Biochemist: The target is an RrF2 family transcriptional regulator from Eubacteriales, and the sequence may be only one domain of it. The family consists of bacterial proteins that bind DNA and control gene expression. The binder is a nanobody of 122 residues, numbered here straight along the chain.
Target sequence: MQLKQSTDYAIRIVMYLAEKQQIANSEEISTQMCIPQSVVATLAMPLQKAGILTTLRGVGGGFALCRRPEDISLYEIVNLMEGTTRINRCLEPDGFCSRNGVETCKLHRYYQKVQTGVDKAFQEMTIAKLLNDE
Starting nanobody: EVQLQASGGGLVQAGGSLRLSCAASGSVVGIPTSAWYRQSPGKERELVAKSKPGSTSYADSVKGRFTISNDAAKNTVDLQMNSLKPEDTAVYYCNAEVPTVRNRRVSYDDVWGQGTQVTVSS

Co-folded model of the target and the binder:
Amino acid sequence: MQLKQSTDYAIRIVMYLAEKQQIANSEEISTQMCIPQSVVATLAMPLQKAGILTTLRGVGGGFALCRRPEDISLYEIVNLMEGTTRINRCLEPDGFCSRNGVETCKLHRYYQKVQTGVDKAFQEMTIAKLLNDE
Amino acid sequence: EVQLQASGGGLVQAGGSLRLSCAASGSVVGIPTSAWYRQSPGKERELVAKSKPGSTSYADSVKGRFTISNDAAKNTVDLQMNSLKPEDTAVYYCNAEVPTVRNRRVSYDDVWGQGTQVTVSS
């Protein structure tokens, strides 16, 4: 699994807002986190729909977190932006396998173990922990 | 300023149902964490249900009978109370941790609503 650039940018936006603890407009976030300004605005939409941040309109408006950094996990952001955290196609809920051997596949069983570890790592890392463990 | 208003209380017979609603007003940016508490005369206020992103929890005495839910579009948090018993009689209070912005700074204020009376007759 390789995280998309948009996932990396989404994490940066959330980290900046969490660290700043103030309203920040897209230009400020763009400059400080090295994200194209139009991309900041685009990524704010799914983050807002997920209830992670909100938009404050008007002069002096911008974006603000609407959840505490300790209540936002990397798992939530990664899953939101990627649609899945599955490391292999055969781990998806439909159990697709081009060999039609998911139920008896020893490699599949090993991938399930690895998947559990990946999911746990993302779930345990909150934005607050990430900012404090630099 | 953010205010919480609880409603939906009343008198109901044992075995009945009620739905409490807690609505936020003012400059609300969301209600990520909310809870319902209750207090009977002569007793301490106790947690009934709590909702956080991705998690809900209930007091043992109401588990299976009460359901907390939220409506992000209306900025409300509801408590569906089924199979009510006389011991559920109490004043119910909603509580939320509400992000607020003052002087461009974000803080998370602990806000309480006024209580709503629930009375369950035998």
Where does the nanobody sit, and how much of this is measured?

Structural biologist: Nothing is measured: the structures and the binding effects alike come from computation. In the model, the nanobody covers a mostly greasy patch with a charged edge. The target's I23, L56, L65 and C66 supply the greasy part, with Q21, Q22, T54, G60 and A64 around them. R67, R68 and D71 form the edge. In the binder, CDR3 does most of the work, from E97, which pairs with the target's R68, to Y108, which lies against R67 and R68. CDR1 adds V29 against T54 and P32 against R67, while CDR2 adds P53 against R67 and K52, whose positive charge pairs with D71.

Biochemist: Take R104T first, in the middle of CDR3. What happens when that long, charged side chain becomes a short, polar one?

Structural biologist: The variant ranks lower than the starting design, which stays the current lead. R104 pairs backbone to backbone with the target's I23, lies against I23 and G60, and its side chain hydrogen-bonds to the backbone of G60. The model finds no reliable position for T104. Probably threonine is too short to replace the arginine's reach.

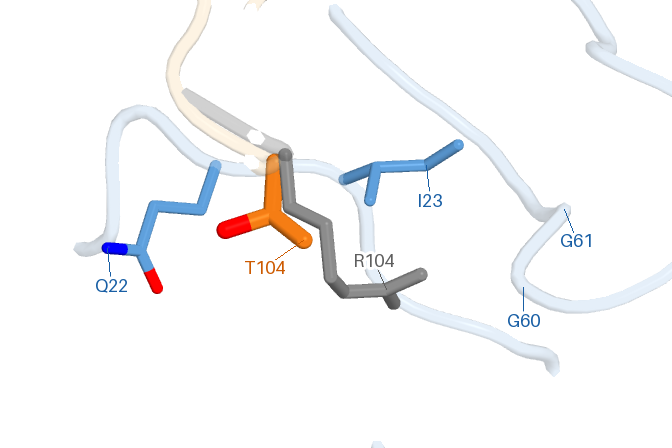
Close-up of R104T with the target's Q22, I23, G60 and G61; the old side chain is gray, the new one orange and the target's residues blue. In every panel, a dashed line is a polar contact in that particular model; the text follows the consensus of the predictions, so the two can differ.

Biochemist: Two residues along is V106. Does V106T, similar in size but more polar, change anything?

Structural biologist: It is predicted to impair binding, so the lead is unchanged. V106 shares a backbone-to-backbone hydrogen bond with the target's Q21 and rests against Q21 and Q22. With threonine, the model no longer places the residue with confidence. The added polarity may be the cost, though the contacts alone don't settle that.

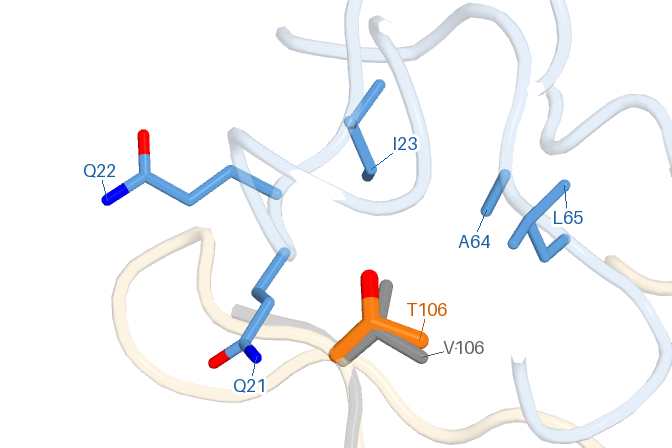
Close-up of V106T with the target's Q21, Q22, I23, A64 and L65.

Biochemist: Back to position 104, with R104L. Leucine is greasy and fairly large, so how does it do?

Structural biologist: It comes out behind in the prediction, and the starting design remains the lead. Leucine could in principle suit I23, but it cannot make the arginine side chain's hydrogen bond to the backbone of G60. That loss is the likely reason, and here too the model gives the new residue no dependable placement.

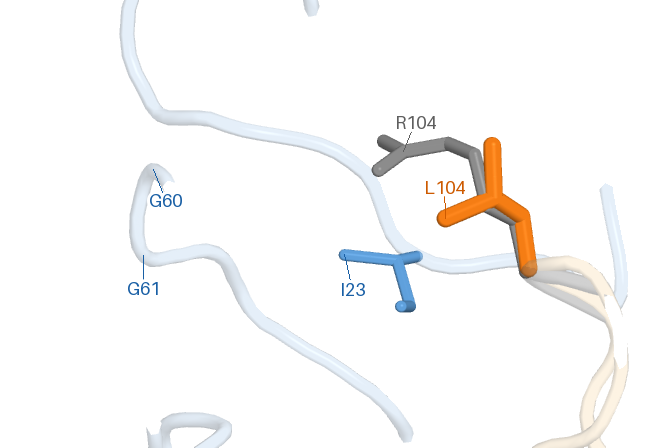
Close-up of R104L with the target's I23, G60 and G61.

Biochemist: And R104A, which removes nearly the whole side chain?

Structural biologist: This variant is also predicted to bind worse, and the lead holds. The arginine's contacts with I23 and G60 have no trustworthy counterpart in the alanine model. Alanine has neither the length nor the polar group to reach G60, which is probably what hurts.

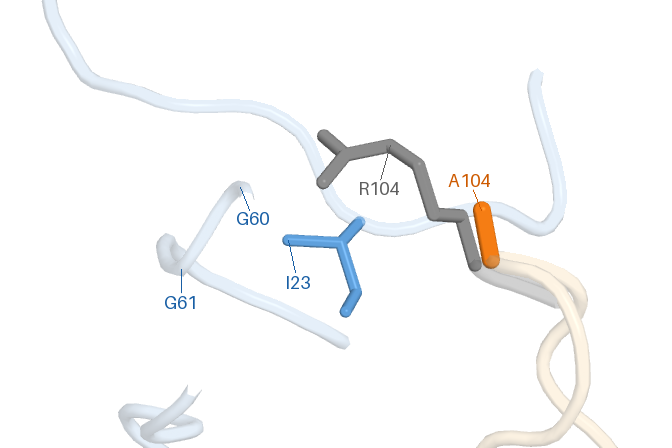
Close-up of R104A with the target's I23, G60 and G61.

Biochemist: V101P puts a rigid residue earlier in the same loop. What does the model say?

Structural biologist: It is less likely to bind, by the model, and is not carried forward. V101 rests on the target's I23, a match of two greasy side chains. P101 has no confidently predicted position. Proline restricts the backbone, so the loop may no longer present this residue in the same way.

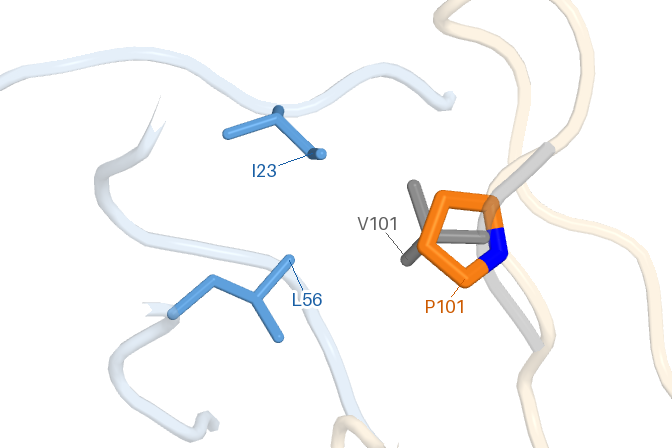
Close-up of V101P with the target's I23 and L56.

Biochemist: Now CDR2, with S55T, which adds just one methyl group.

Structural biologist: It ranks level with the current lead, which therefore stays. Neither S55 nor T55 holds a steady contact with the target, so a small change there has little to act on.

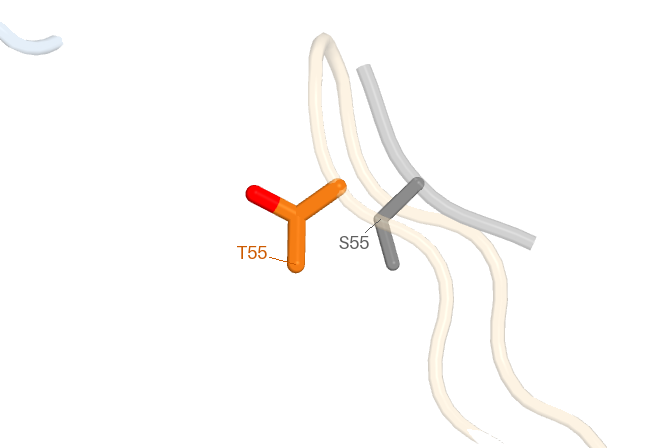
Close-up of S55T, with no target residue close enough to be drawn.

Biochemist: Y108 is near the end of CDR3. What does Y108R do, trading an aromatic ring for a positive charge?

Structural biologist: The prediction puts it behind the lead, which is kept. Y108 lies against the target's R67 and R68 and hydrogen-bonds to the backbone of R67. R108 has no well-defined place in the model. The variant gives up the ring and sets a positive charge beside two others, and either could explain the loss.

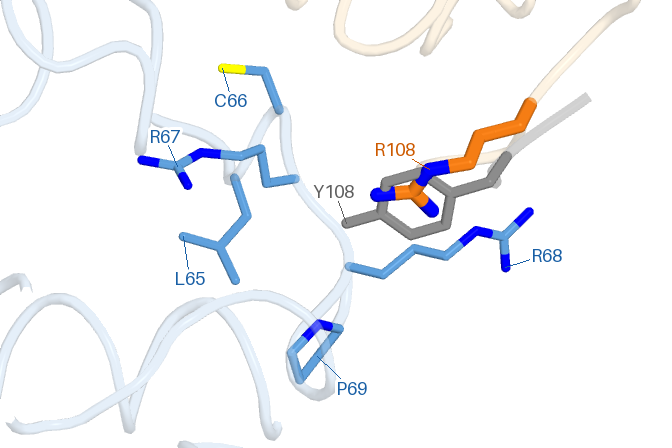
Close-up of Y108R with the target's L65, C66, R67, R68 and P69.

Biochemist: Y108W keeps an aromatic ring at that position but makes it larger. Does size matter there?

Structural biologist: It is predicted to improve binding, and it becomes the current lead. W108 still lies against R67 and R68 and now reaches C66 as well. It gives up the tyrosine's hydrogen bond to the backbone of R67, and the neighboring R105 loses its contact with Q22. The broader aromatic surface seems to outweigh both losses.

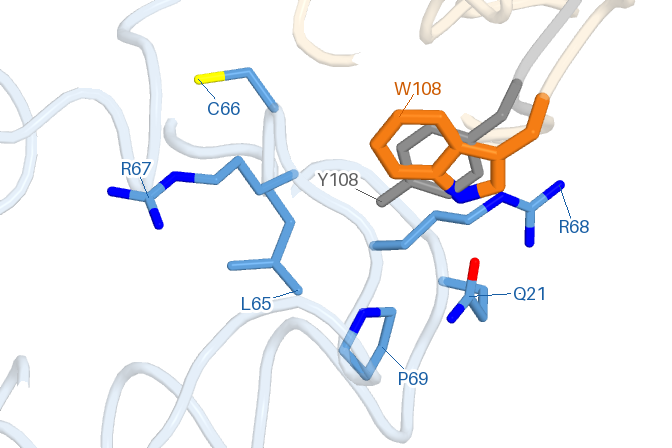
Close-up of Y108W with the target's Q21, L65, C66, R67, R68 and P69.

Biochemist: On that lead, P99A trims a residue at the start of CDR3. What follows?

Structural biologist: The variant ranks higher and is the new lead. A99 keeps the contact with C66 that P99 had. The larger shift is at W108, which now also meets L65 and P69 and hydrogen-bonds through its side chain to the backbone of C66. The salt bridge between K52 and the target's D71 disappears. A smaller residue at 99 may let the tryptophan settle more closely.

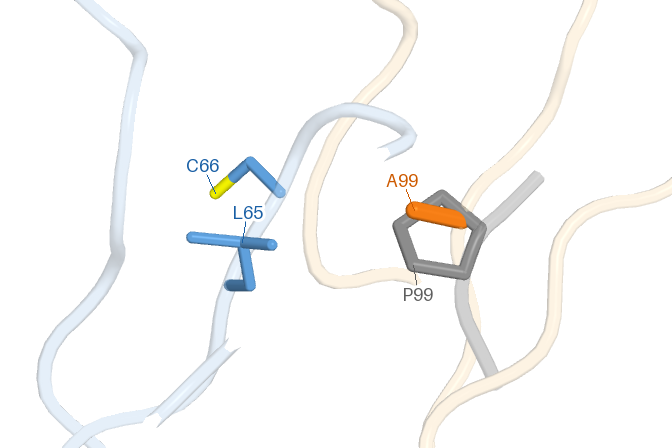
Close-up of P99A with the target's L65 and C66.

Biochemist: W108E places a negative charge near R67 and R68. Could opposite charges make up for the missing ring?

Structural biologist: Not in the prediction, where it falls far behind the lead, which stands. W108 touches L65, C66, R67, R68 and P69, and makes hydrogen bonds to C66 and R68. E108 has no pose the model trusts. Glutamate offers the arginines a charge but cannot cover the greasy surface, which is the likely reason for so large a drop.

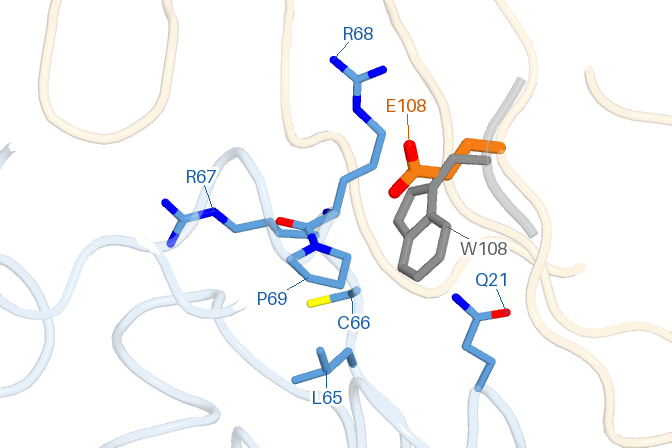
Close-up of W108E with the target's Q21, L65, C66, R67, R68 and P69.

Biochemist: Next door, D109V removes a negative charge. Is that felt?

Structural biologist: Hardly: the model rates it about equal to the lead, which is retained. D109 makes only a glancing contact with the target's R68, and V109 makes none that lasts. So weak a contact probably contributes little.

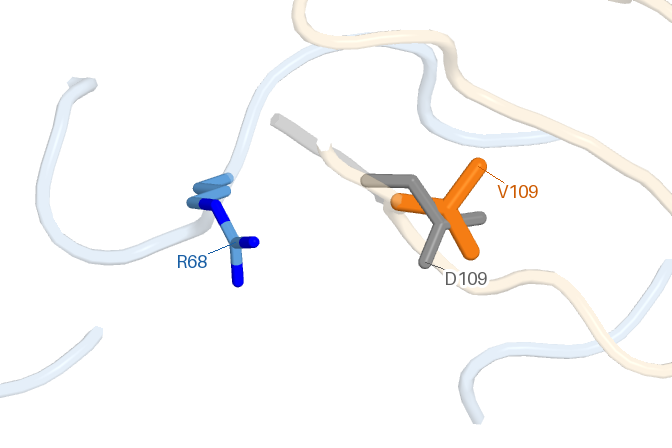
Close-up of D109V with the target's R68.

Biochemist: The lead has changed since R104L was first tried. Does the same change fare differently now?

Structural biologist: No, it is again predicted to impair binding, and the lead is unchanged. This time L104 is placed and keeps the backbone pairing with I23. What goes is the side chain's part: its hydrogen bonds to the backbone of I23 and G60, and its packing against both. That suggests the backbone pairing is not enough without the arginine side chain.

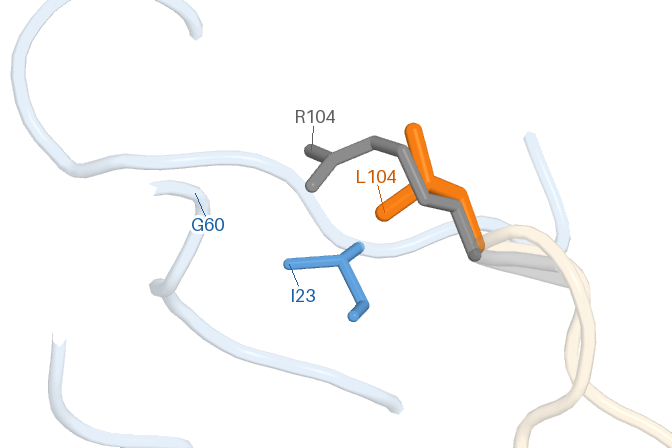
Close-up of R104L with the target's I23 and G60.

Biochemist: V101F offers I23 a bigger greasy partner. Is bigger better there?

Structural biologist: It comes out behind, so V101 stays in the lead. F101 keeps I23 and gains L56, but the neighbors pay: R104 loses its hydrogen bond to the backbone of I23, and V106 loses its packing on Q21 and Q22. The ring is probably too bulky to fit without disturbing them.

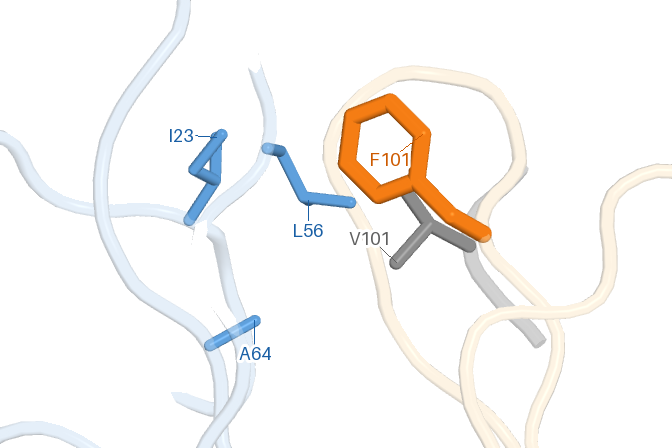
Close-up of V101F with the target's I23, L56 and A64.

Biochemist: What about V106P, given that proline has no backbone NH to offer?

Structural biologist: It is predicted to bind about as well as the lead, which is kept. The contacts don't explain that. P106 still touches Q21 but loses the backbone hydrogen bond to it and the contact with Q22. R104 also loses its hydrogen bond to the backbone of I23, and W108 its contact with P69.

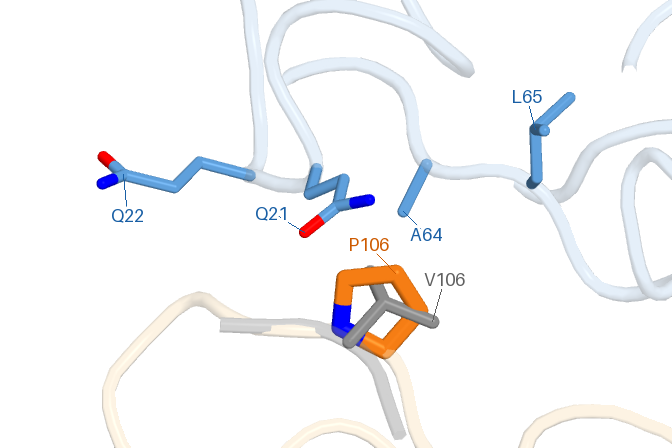
Close-up of V106P with the target's Q21, Q22, A64 and L65.

Biochemist: Now two changes together, V101Q and R104L.

Structural biologist: The pair ranks far lower, and the lead stands. V101's contact with I23 and R104's contacts with I23 and G60 are all replaced by residues the model cannot place. R104L alone is already predicted to be worse on this lead. Polar glutamine facing greasy I23 may add to the harm, but V101Q is never tested by itself.

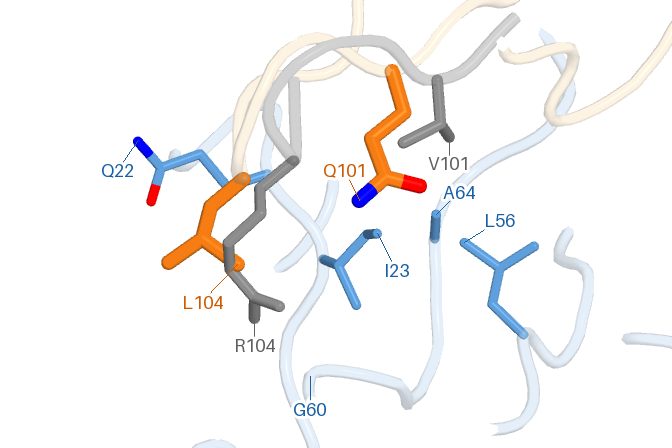
Close-up of R104L and V101Q with the target's Q22, I23, L56, G60 and A64.

Biochemist: A99L makes position 99 large and greasy. Does the patch welcome it?

Structural biologist: The model says it is less likely to bind, and A99 remains in the lead. L99 only grazes T54, L65 and C66, where alanine sits firmly on C66. V29 also loses its contact with T54. Leucine is probably too big for the space.

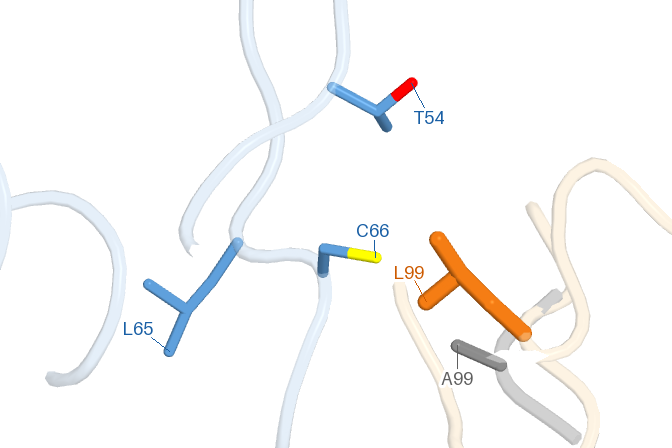
Close-up of A99L with the target's T54, L65 and C66.

Biochemist: Another pair: V29I in CDR1 with P53Y in CDR2.

Structural biologist: Together they are predicted to bind better, and the double variant becomes the current lead. I29 keeps T54 and trades L56 for C66. Y53 stays against R67 and adds a hydrogen bond to D71. A larger greasy side chain and a polar aromatic one both look suited to their neighbors, but neither change is tested alone, so the credit can't be divided.

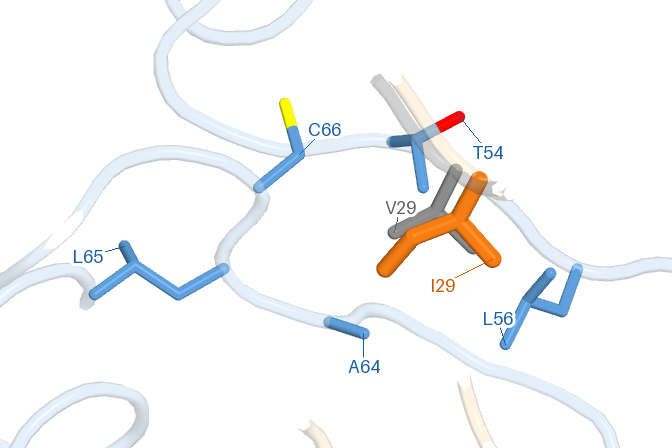
Close-up of V29I with the target's T54, L56, A64, L65 and C66.

Biochemist: And T33I, also in CDR1?

Structural biologist: It makes no clear difference in the prediction, so the lead is not replaced. Neither T33 nor I33 has a steady contact with the target, which fits a neutral result.

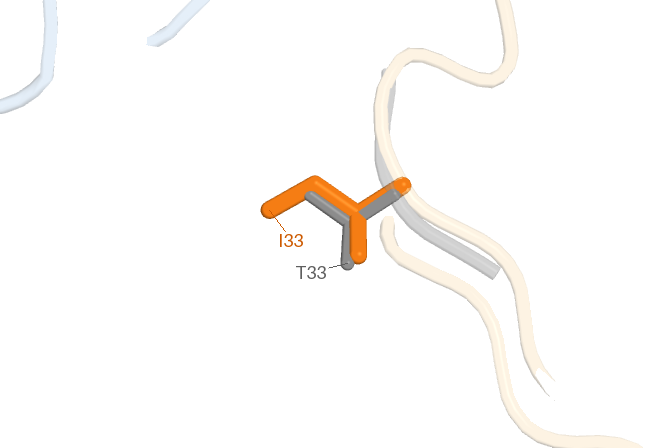
Close-up of T33I, with no target residue close enough to be drawn.

Biochemist: Which design finishes as the best, then?

Structural biologist: The one carrying V29I, P53Y, P99A and Y108W. It ranks far higher than the starting design, though the model is only moderately confident in its interface.
Final nanobody: EVQLQASGGGLVQAGGSLRLSCAASGSVIGIPTSAWYRQSPGKERELVAKSKYGSTSYADSVKGRFTISNDAAKNTVDLQMNSLKPEDTAVYYCNAEVATVRNRRVSWDDVWGQGTQVTVSS

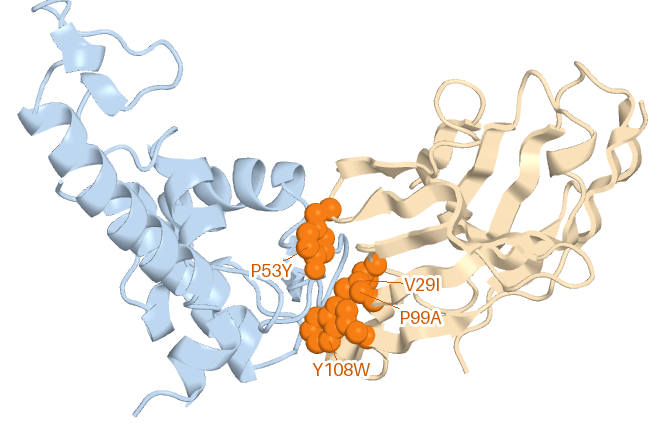
The whole final complex, with the target in pale blue, the binder in pale orange, and the side chains that differ from the start as orange spheres.

Biochemist: So what does this target want from a binder?

Structural biologist: The predictions favor a large aromatic at 108, over L65, C66 and the R67 to P69 stretch. Tryptophan ranks above tyrosine, and a charged residue of either sign does badly. They favor arginine at 104, reaching the backbone of G60; threonine, alanine and leucine all fall short, though lysine is untested. Position 101 wants a modest greasy residue against I23: phenylalanine and proline both rank lower, and glutamine fails in company with R104L. Position 99 wants something small beside C66, since alanine beats both proline and leucine.

At 106, valine is a sound choice beside Q21 and Q22. Proline matches it and threonine does not, so the rule there is unclear. Isoleucine at 29, near T54 and C66, and tyrosine at 53, near R67 and D71, are favored as a pair only. E97 keeps its salt bridge with R68 throughout the comparison of start and finish, but it is never varied, so its worth is an expectation. Changes at 33, 55 and 109 have little predicted effect. What to avoid is bulk at 99 or 101, and losing the aromatic at 108 or the arginine at 104.